The target is the killer suppression protein HigA from the Parcubacteria group, and the chain used here may be a single domain of it. The binding site is a mostly helical surface, rich in polar and charged side chains, with some loop residues alongside.

Target sequence: MEISFKNQRAKEFYQSESALTGKYGVQMARKIGQRISELQAARTPQQLPRGARFHEHSGRREELFSVDLVHPRRLIVLPTCSYESWVEITSVQIYEVMDPH

The binder is an 81-residue minibinder that faces the site with its first two helices.

Starting sequence: SKAQEEARSNFYFFVQMALGYQEQLREAVKAGDKERTADSGEVFHNSIKALGEMAREKGLTEELAVVDALFEKLAEIMAQQ

In silico complex, binder last:
Amino acid sequence: MEISFKNQRAKEFYQSESALTGKYGVQMARKIGQRISELQAARTPQQLPRGARFHEHSGRREELFSVDLVHPRRLIVLPTCSYESWVEITSVQIYEVMDPH
Amino acid sequence: SKAQEEARSNFYFFVQMALGYQEQLREAVKAGDKERTADSGEVFHNSIKALGEMAREKGLTEELAVVDALFEKLAEIMAQQ
């Protein structure tokens, strides 16, 4: 999928293993890197690993989706293309790392 | 520089992921599964493309040879079906 970020600072943050490790620890930093790489490699969410558990993230004004990180944290993404069904998504913005608790 | 050393380390971490996709593609071809081969080939191709974008963006010019070798491997595997 096409991957974008909110701004250049966010892009640099998500592309820095040391910055991610400093904020989240090594296990989370590796999982974040893994999920972003998987999102880049897949054309649509149907090609994501089952363990990513790509699904709708409710409770927001915008339509957001999540993939699993180290439990209970999730990587939230925002589709940046037109779609009727989630299987048609081909472009996402990395939105945030969220702890649902 | 520290920034280039970090970028190079990240590049080789993602090379390991691409090699995993290469293995999935090889297994699909060996099984004669045309649909799985097309799907795995697309995923492997996109992973190599992303490595190339990273290498160019971060100034990892020597690592472009690794990207080229991975594209050659993709073509080689696809020719076996």

All structures and binding effects described here are computational predictions, with nothing measured. Each step makes a substitution in the reference, the best design up to that point, and is judged against it.

Step 1 is F13->L in the binder's first helix, where the phenylalanine only grazes target R30. Predicted affinity is much lower, and the starting design remains the reference. The variant has no reliable docked pose, so its contacts cannot be read. The aromatic ring may fill space or support neighbouring side chains in a way leucine cannot, but its faint contact does not explain so large a loss.

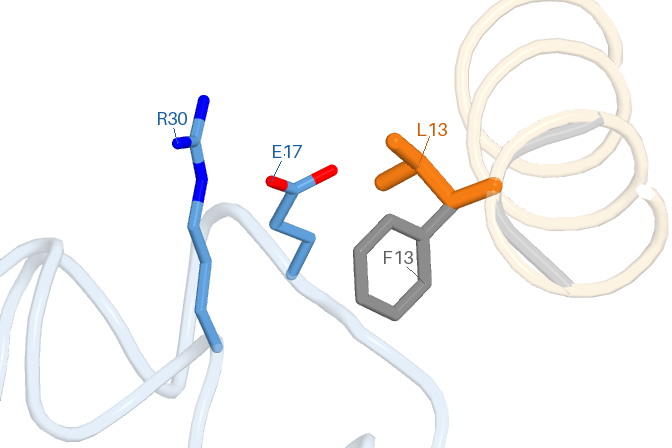
F13->L overlaid on the reference pose near target E17 and R30, with the old side chain in gray, the new one in orange and target residues in blue. Throughout, dashed lines are the polar contacts of just the one model drawn; the description keeps to bonds found in a majority of the models.

Step 2, E57->Y, replaces a glutamate in the second helix that forms a salt bridge with target K11. The substitution is predicted to diminish binding sharply and is dropped. No trustworthy pose emerges. Tyrosine is bulky and uncharged, and the likely cost is the loss of a negative partner for the lysine.

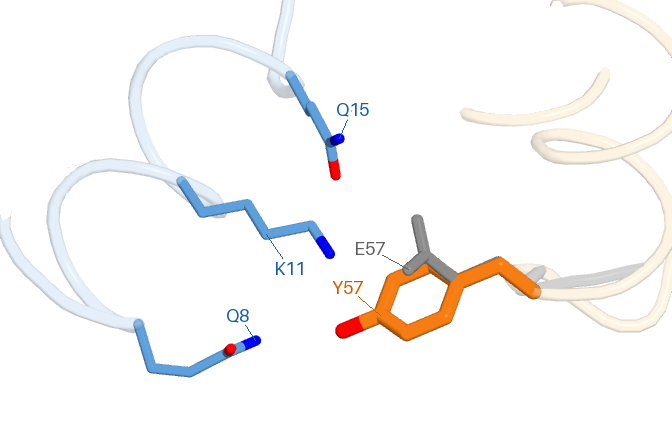
E57->Y overlaid on the reference pose, with target Q8, K11 and Q15.

In step 3, D39->E lengthens an acidic side chain of the second helix that just brushes target Q47. Predicted affinity is lower, so the aspartate stays. The variant cannot be placed on the target with confidence. Since the charge is unchanged, the extra length or flexibility may be at fault, though the contacts offer no clear explanation.

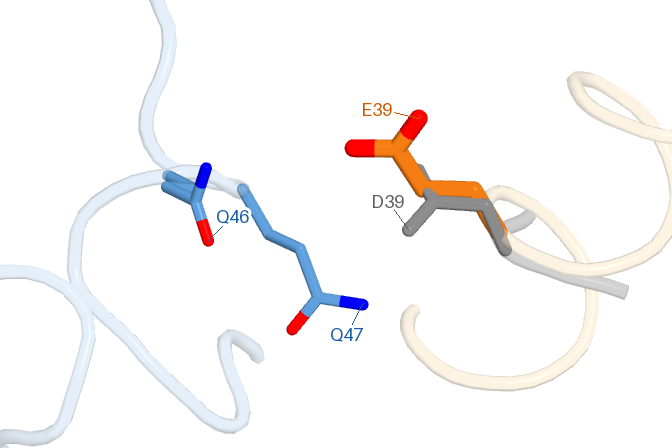
D39->E beside target Q46 and Q47.

Step 4 makes N46->T. This second-helix asparagine rests against target A41 and hydrogen-bonds to its backbone. The result is a much lower predicted affinity, and the reference is unchanged. The binding pose becomes uncertain. Threonine is also polar, but its hydroxyl sits closer to the main chain than the asparagine amide and probably cannot reach the same partner. Its branched side chain is also a poor fit for helices in general.

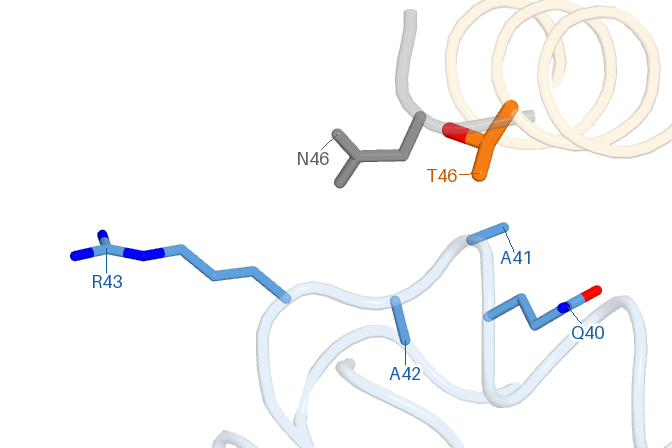
N46->T with target Q40, A41, A42 and R43.

Step 5, E6->H, alters the start of the first helix. Here the glutamate lies against target S18 and hydrogen-bonds to S16, S18 and the backbone of E17 and S18. Histidine is predicted to diminish binding and is not kept. It makes only glancing contact with S18. A carboxylate is well suited to accepting hydrogen bonds from serine hydroxyls and backbone amides, and this reference seems to rely on that network.

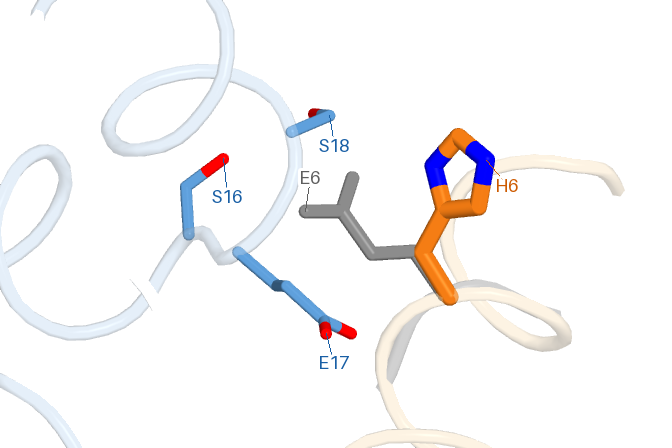
E6->H facing target S16, E17 and S18.

Step 6 returns to the binder glutamate that pairs with target K11, this time with E57->Q. Predicted affinity falls far below that of the reference, which keeps its glutamate. The model finds no dependable pose. Glutamine has nearly the same size and shape as glutamate but no charge, so the tyrosine and glutamine results together suggest that the negative charge is what matters here.

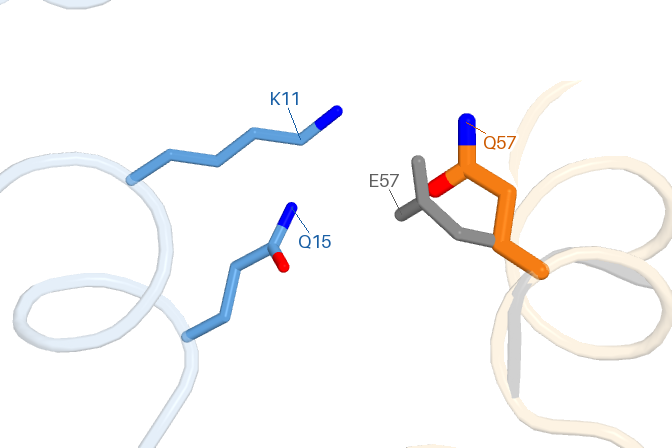
E57->Q overlaid on the reference pose, with target K11 and Q15.

Step 7 is S9->R, at a first-helix serine that makes only marginal contact with target E17. The substitution is predicted to boost binding, and the variant becomes the reference. The arginine forms a salt bridge with E17. Its long, positively charged side chain probably spans a gap that serine leaves open, giving the target's carboxylate a complementary partner.

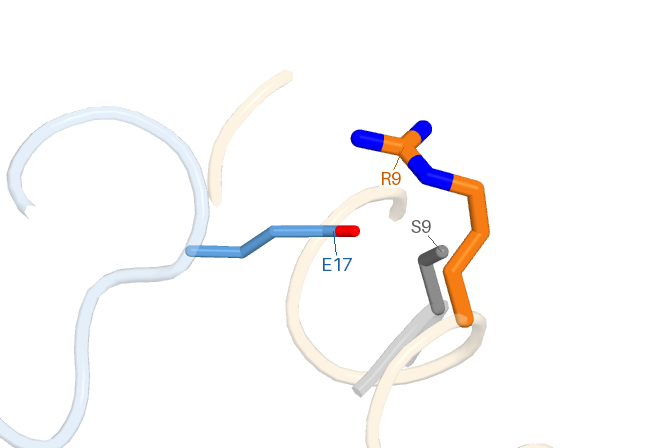
S9->R next to target E17.

Step 8 applies E57->Q to the new reference, in which the glutamate still has its salt bridge to target K11. Predicted affinity is again much lower, and the substitution is discarded. As before, the pose is unreliable. The ion pair gained at binder R9 evidently does not make up for losing the one at K11.

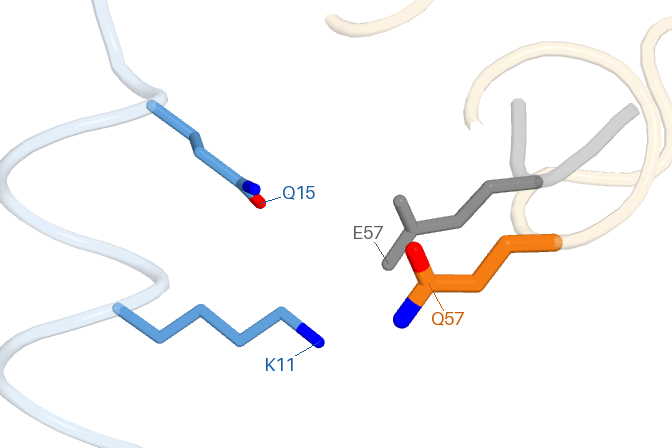
E57->Q in the R9 background, with target K11 and Q15.

In step 9, E42->Y changes a second-helix glutamate that lies along target R43, forms a salt bridge with it and hydrogen-bonds to target Q47. The variant has a lower predicted affinity and is set aside. Tyrosine still leans on R43, but the salt bridge and the hydrogen bond are gone. An aromatic ring can pack well against arginine, yet here that seems a poor exchange for the carboxylate's polar interactions.

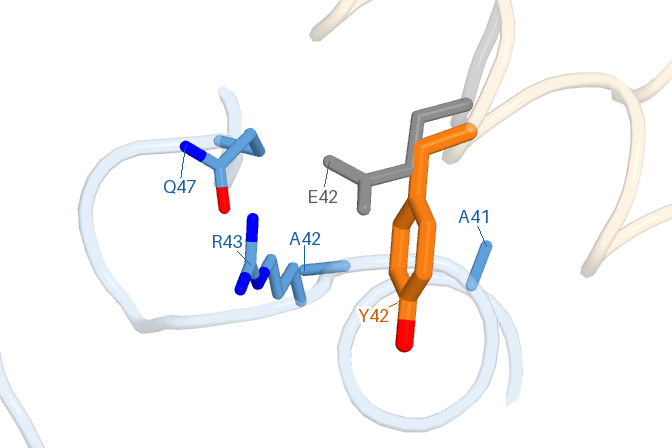
E42->Y among target A41, A42, R43 and Q47.

Step 10, S47->Q, enlarges a second-helix serine that sits at the edge of contact with target A41. This is predicted to diminish binding greatly, so serine is retained. The glutamine does form a hydrogen bond to target S37, and the contacts alone do not account for the loss. One possibility is that the larger side chain crowds a tight part of the interface. A new hydrogen bond is not necessarily a net gain.

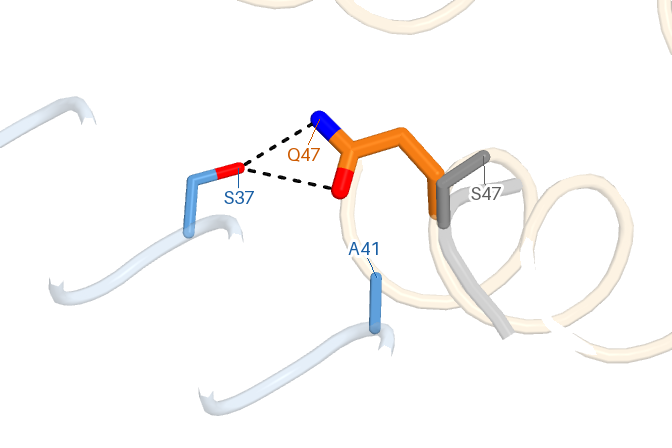
S47->Q near target S37 and A41.

Step 11 is E6->I. In the current reference, the binder glutamate touches target E17 and hydrogen-bonds to S18 and to the backbone of E17 and S18. Predicted affinity drops steeply, and the substitution is rejected. Isoleucine keeps no consistent contact with the target. Its nonpolar side chain cannot hydrogen-bond, which probably leaves this polar patch without a partner that the pose depends on at this stage.

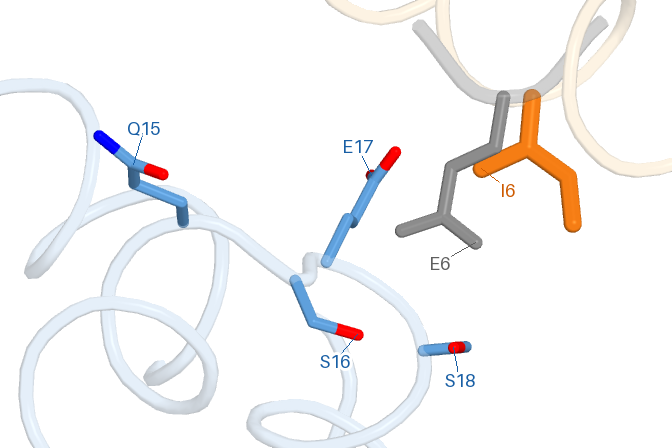
E6->I with target Q15, S16, E17 and S18.

Step 12, R9->P, replaces the binder arginine that forms the salt bridge with target E17. With proline, predicted affinity is far lower, and R9 stays in the reference. Proline makes no lasting contact with the target, and nearby binder E6 loses both its packing against E17 and its hydrogen bonds to the backbone of E17 and S18. Proline lacks the amide hydrogen that a helix needs, so it probably distorts this stretch as well as removing the charge.

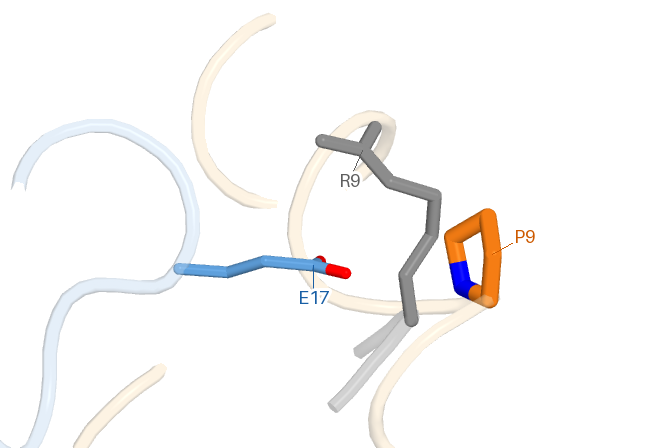
R9->P opposite target E17.

Step 13 makes A50->N in the second helix, where the alanine is only lightly in contact with target Q40 in the current reference. The substitution is predicted to boost binding strongly and is carried forward alongside R9. Asparagine packs against Q40 and hydrogen-bonds to its backbone. The amide appears to have the right reach for a main-chain group that a methyl cannot engage, much as binder N46 does at target A41 one helical turn away.

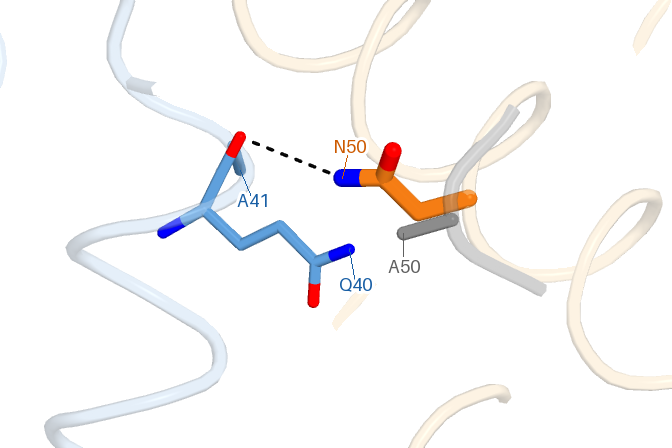
A50->N beside target Q40 and A41.

Step 14 is M17->F, at a first-helix methionine that lies against target Q34, S37 and E38. Predicted affinity is much higher, and the variant takes over as the reference. The phenylalanine keeps Q34 and S37, leaves E38 and extends to R30 and G33. Glycine has no side chain, so G33 likely offers an open patch of helix on which a flat ring can settle.

Contacts shift elsewhere too. Binder N10 now touches target S16 and hydrogen-bonds to the backbone of Q15 and E17. Meanwhile binder E6 loses its bond to the E17 backbone, binder F14 moves off target S37, and binder Y21 moves off target A41. The first helix seems to reseat, so the gain may extend beyond the ring's own packing.

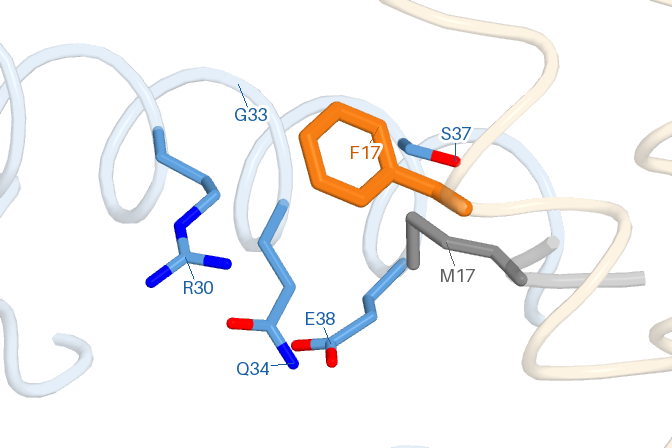
M17->F against target R30, G33, Q34, S37 and E38.

In step 15, N10->D puts a charge on the binder asparagine that packs against target Q15 and S16 and hydrogen-bonds to the backbone of Q15 and E17. Predicted affinity is essentially unchanged, and the reference keeps N10. Aspartate retains the S16 contact and the bond to the E17 backbone, but loses Q15 and sits close to the like charge of E17. A charged acceptor may make the remaining hydrogen bond stronger and offset these costs, though the contacts do not settle this.

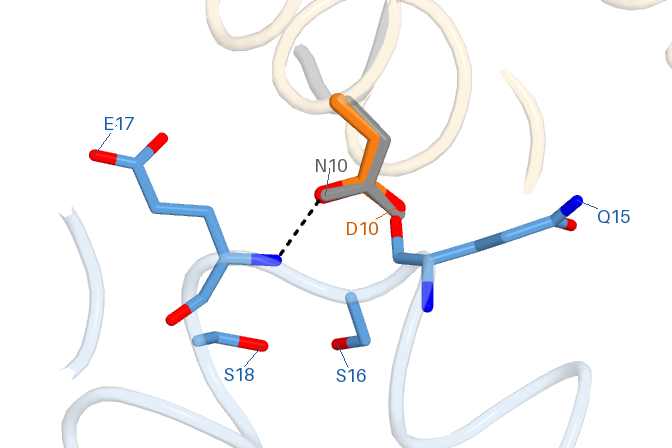
N10->D with target Q15, S16, E17 and S18.

Step 16, V43->I, adds a carbon to a second-helix valine that rests on target Q47. The substitution makes little difference to predicted binding and is not adopted. Isoleucine rests on Q47 in the same way, while binder Y21 loses its packing against target S37. The position seems to accept either branched hydrophobic residue, with no benefit from the added bulk.

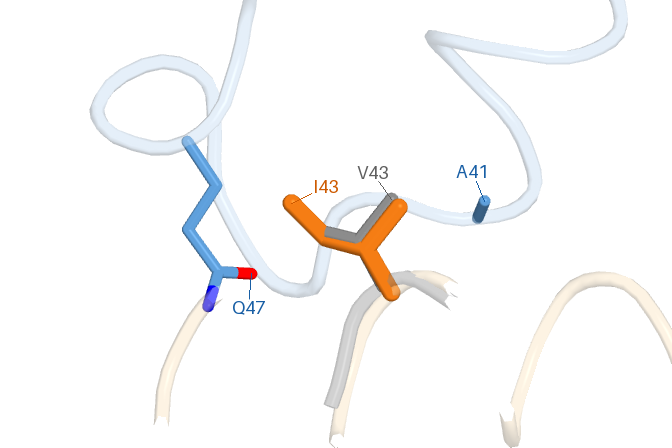
V43->I near target A41 and Q47.

Step 17 is E6->K, a charge reversal at a binder glutamate whose role has by now narrowed to a hydrogen bond with target S18. Predicted affinity stays about level, and the reference stands. Lysine only skims S16 and S18. The contrast with histidine and isoleucine may reflect the changed background: binder N10 now holds this part of the target, so less may depend on position 6. Lysine was not tried on the earlier references, so it could also simply be better tolerated.

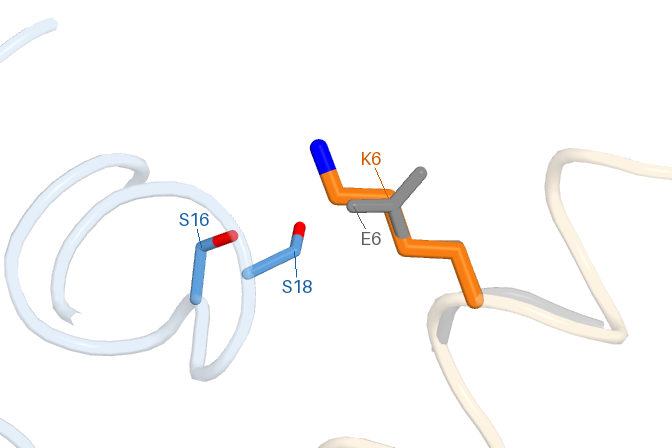
E6->K facing target S16 and S18.

The best design overall is the reference from step 14, which carries S9->R, A50->N and M17->F. Its predicted affinity is far higher than that of the starting design, and its interface is modelled with confidence.

Final sequence: SKAQEEARRNFYFFVQFALGYQEQLREAVKAGDKERTADSGEVFHNSIKNLGEMAREKGLTEELAVVDALFEKLAEIMAQQ

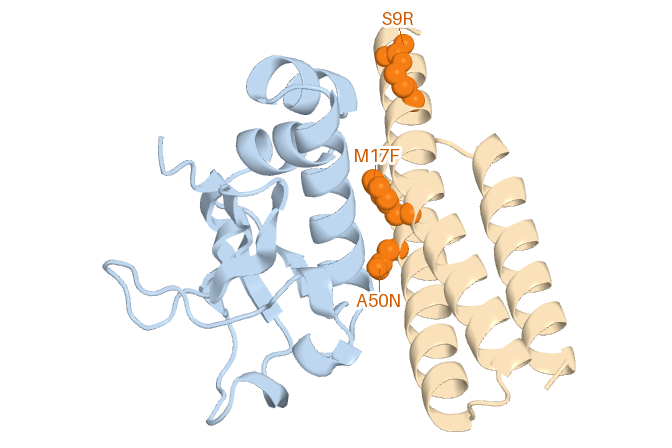
The final complex, with the target in pale blue, the binder in pale orange and the side chains that differ from the start as orange spheres.

For this target, the predictions favor an aromatic centre surrounded by well-matched polar groups. On the binder's first helix, F13, F14 and F17 gather over target G33, with F13 and F17 also covering R30, and Y21 packs and hydrogen-bonds at target S37 and E38. Phenylalanine is preferred to leucine at position 13 and to methionine at 17. On the second helix, N46 and N50 supply amides that reach the backbone of target A41 and Q40, while acids at 57 and 42 pair with target K11 and R43. Arginine is favored over serine at binder position 9, although its salt bridge to target E17 is not among the final model's main contacts.

There is latitude in the final design at binder position 10 (asparagine or aspartate), 43 (valine or isoleucine) and 6 (glutamate or lysine). The predictions argue against removing the negative charge at 57 or 42, shortening N46 to threonine, extending S47 to glutamine or D39 to glutamate, and putting proline in the first helix. They also disfavor histidine or isoleucine at position 6, at least while the glutamate there is bonded to the target's backbone.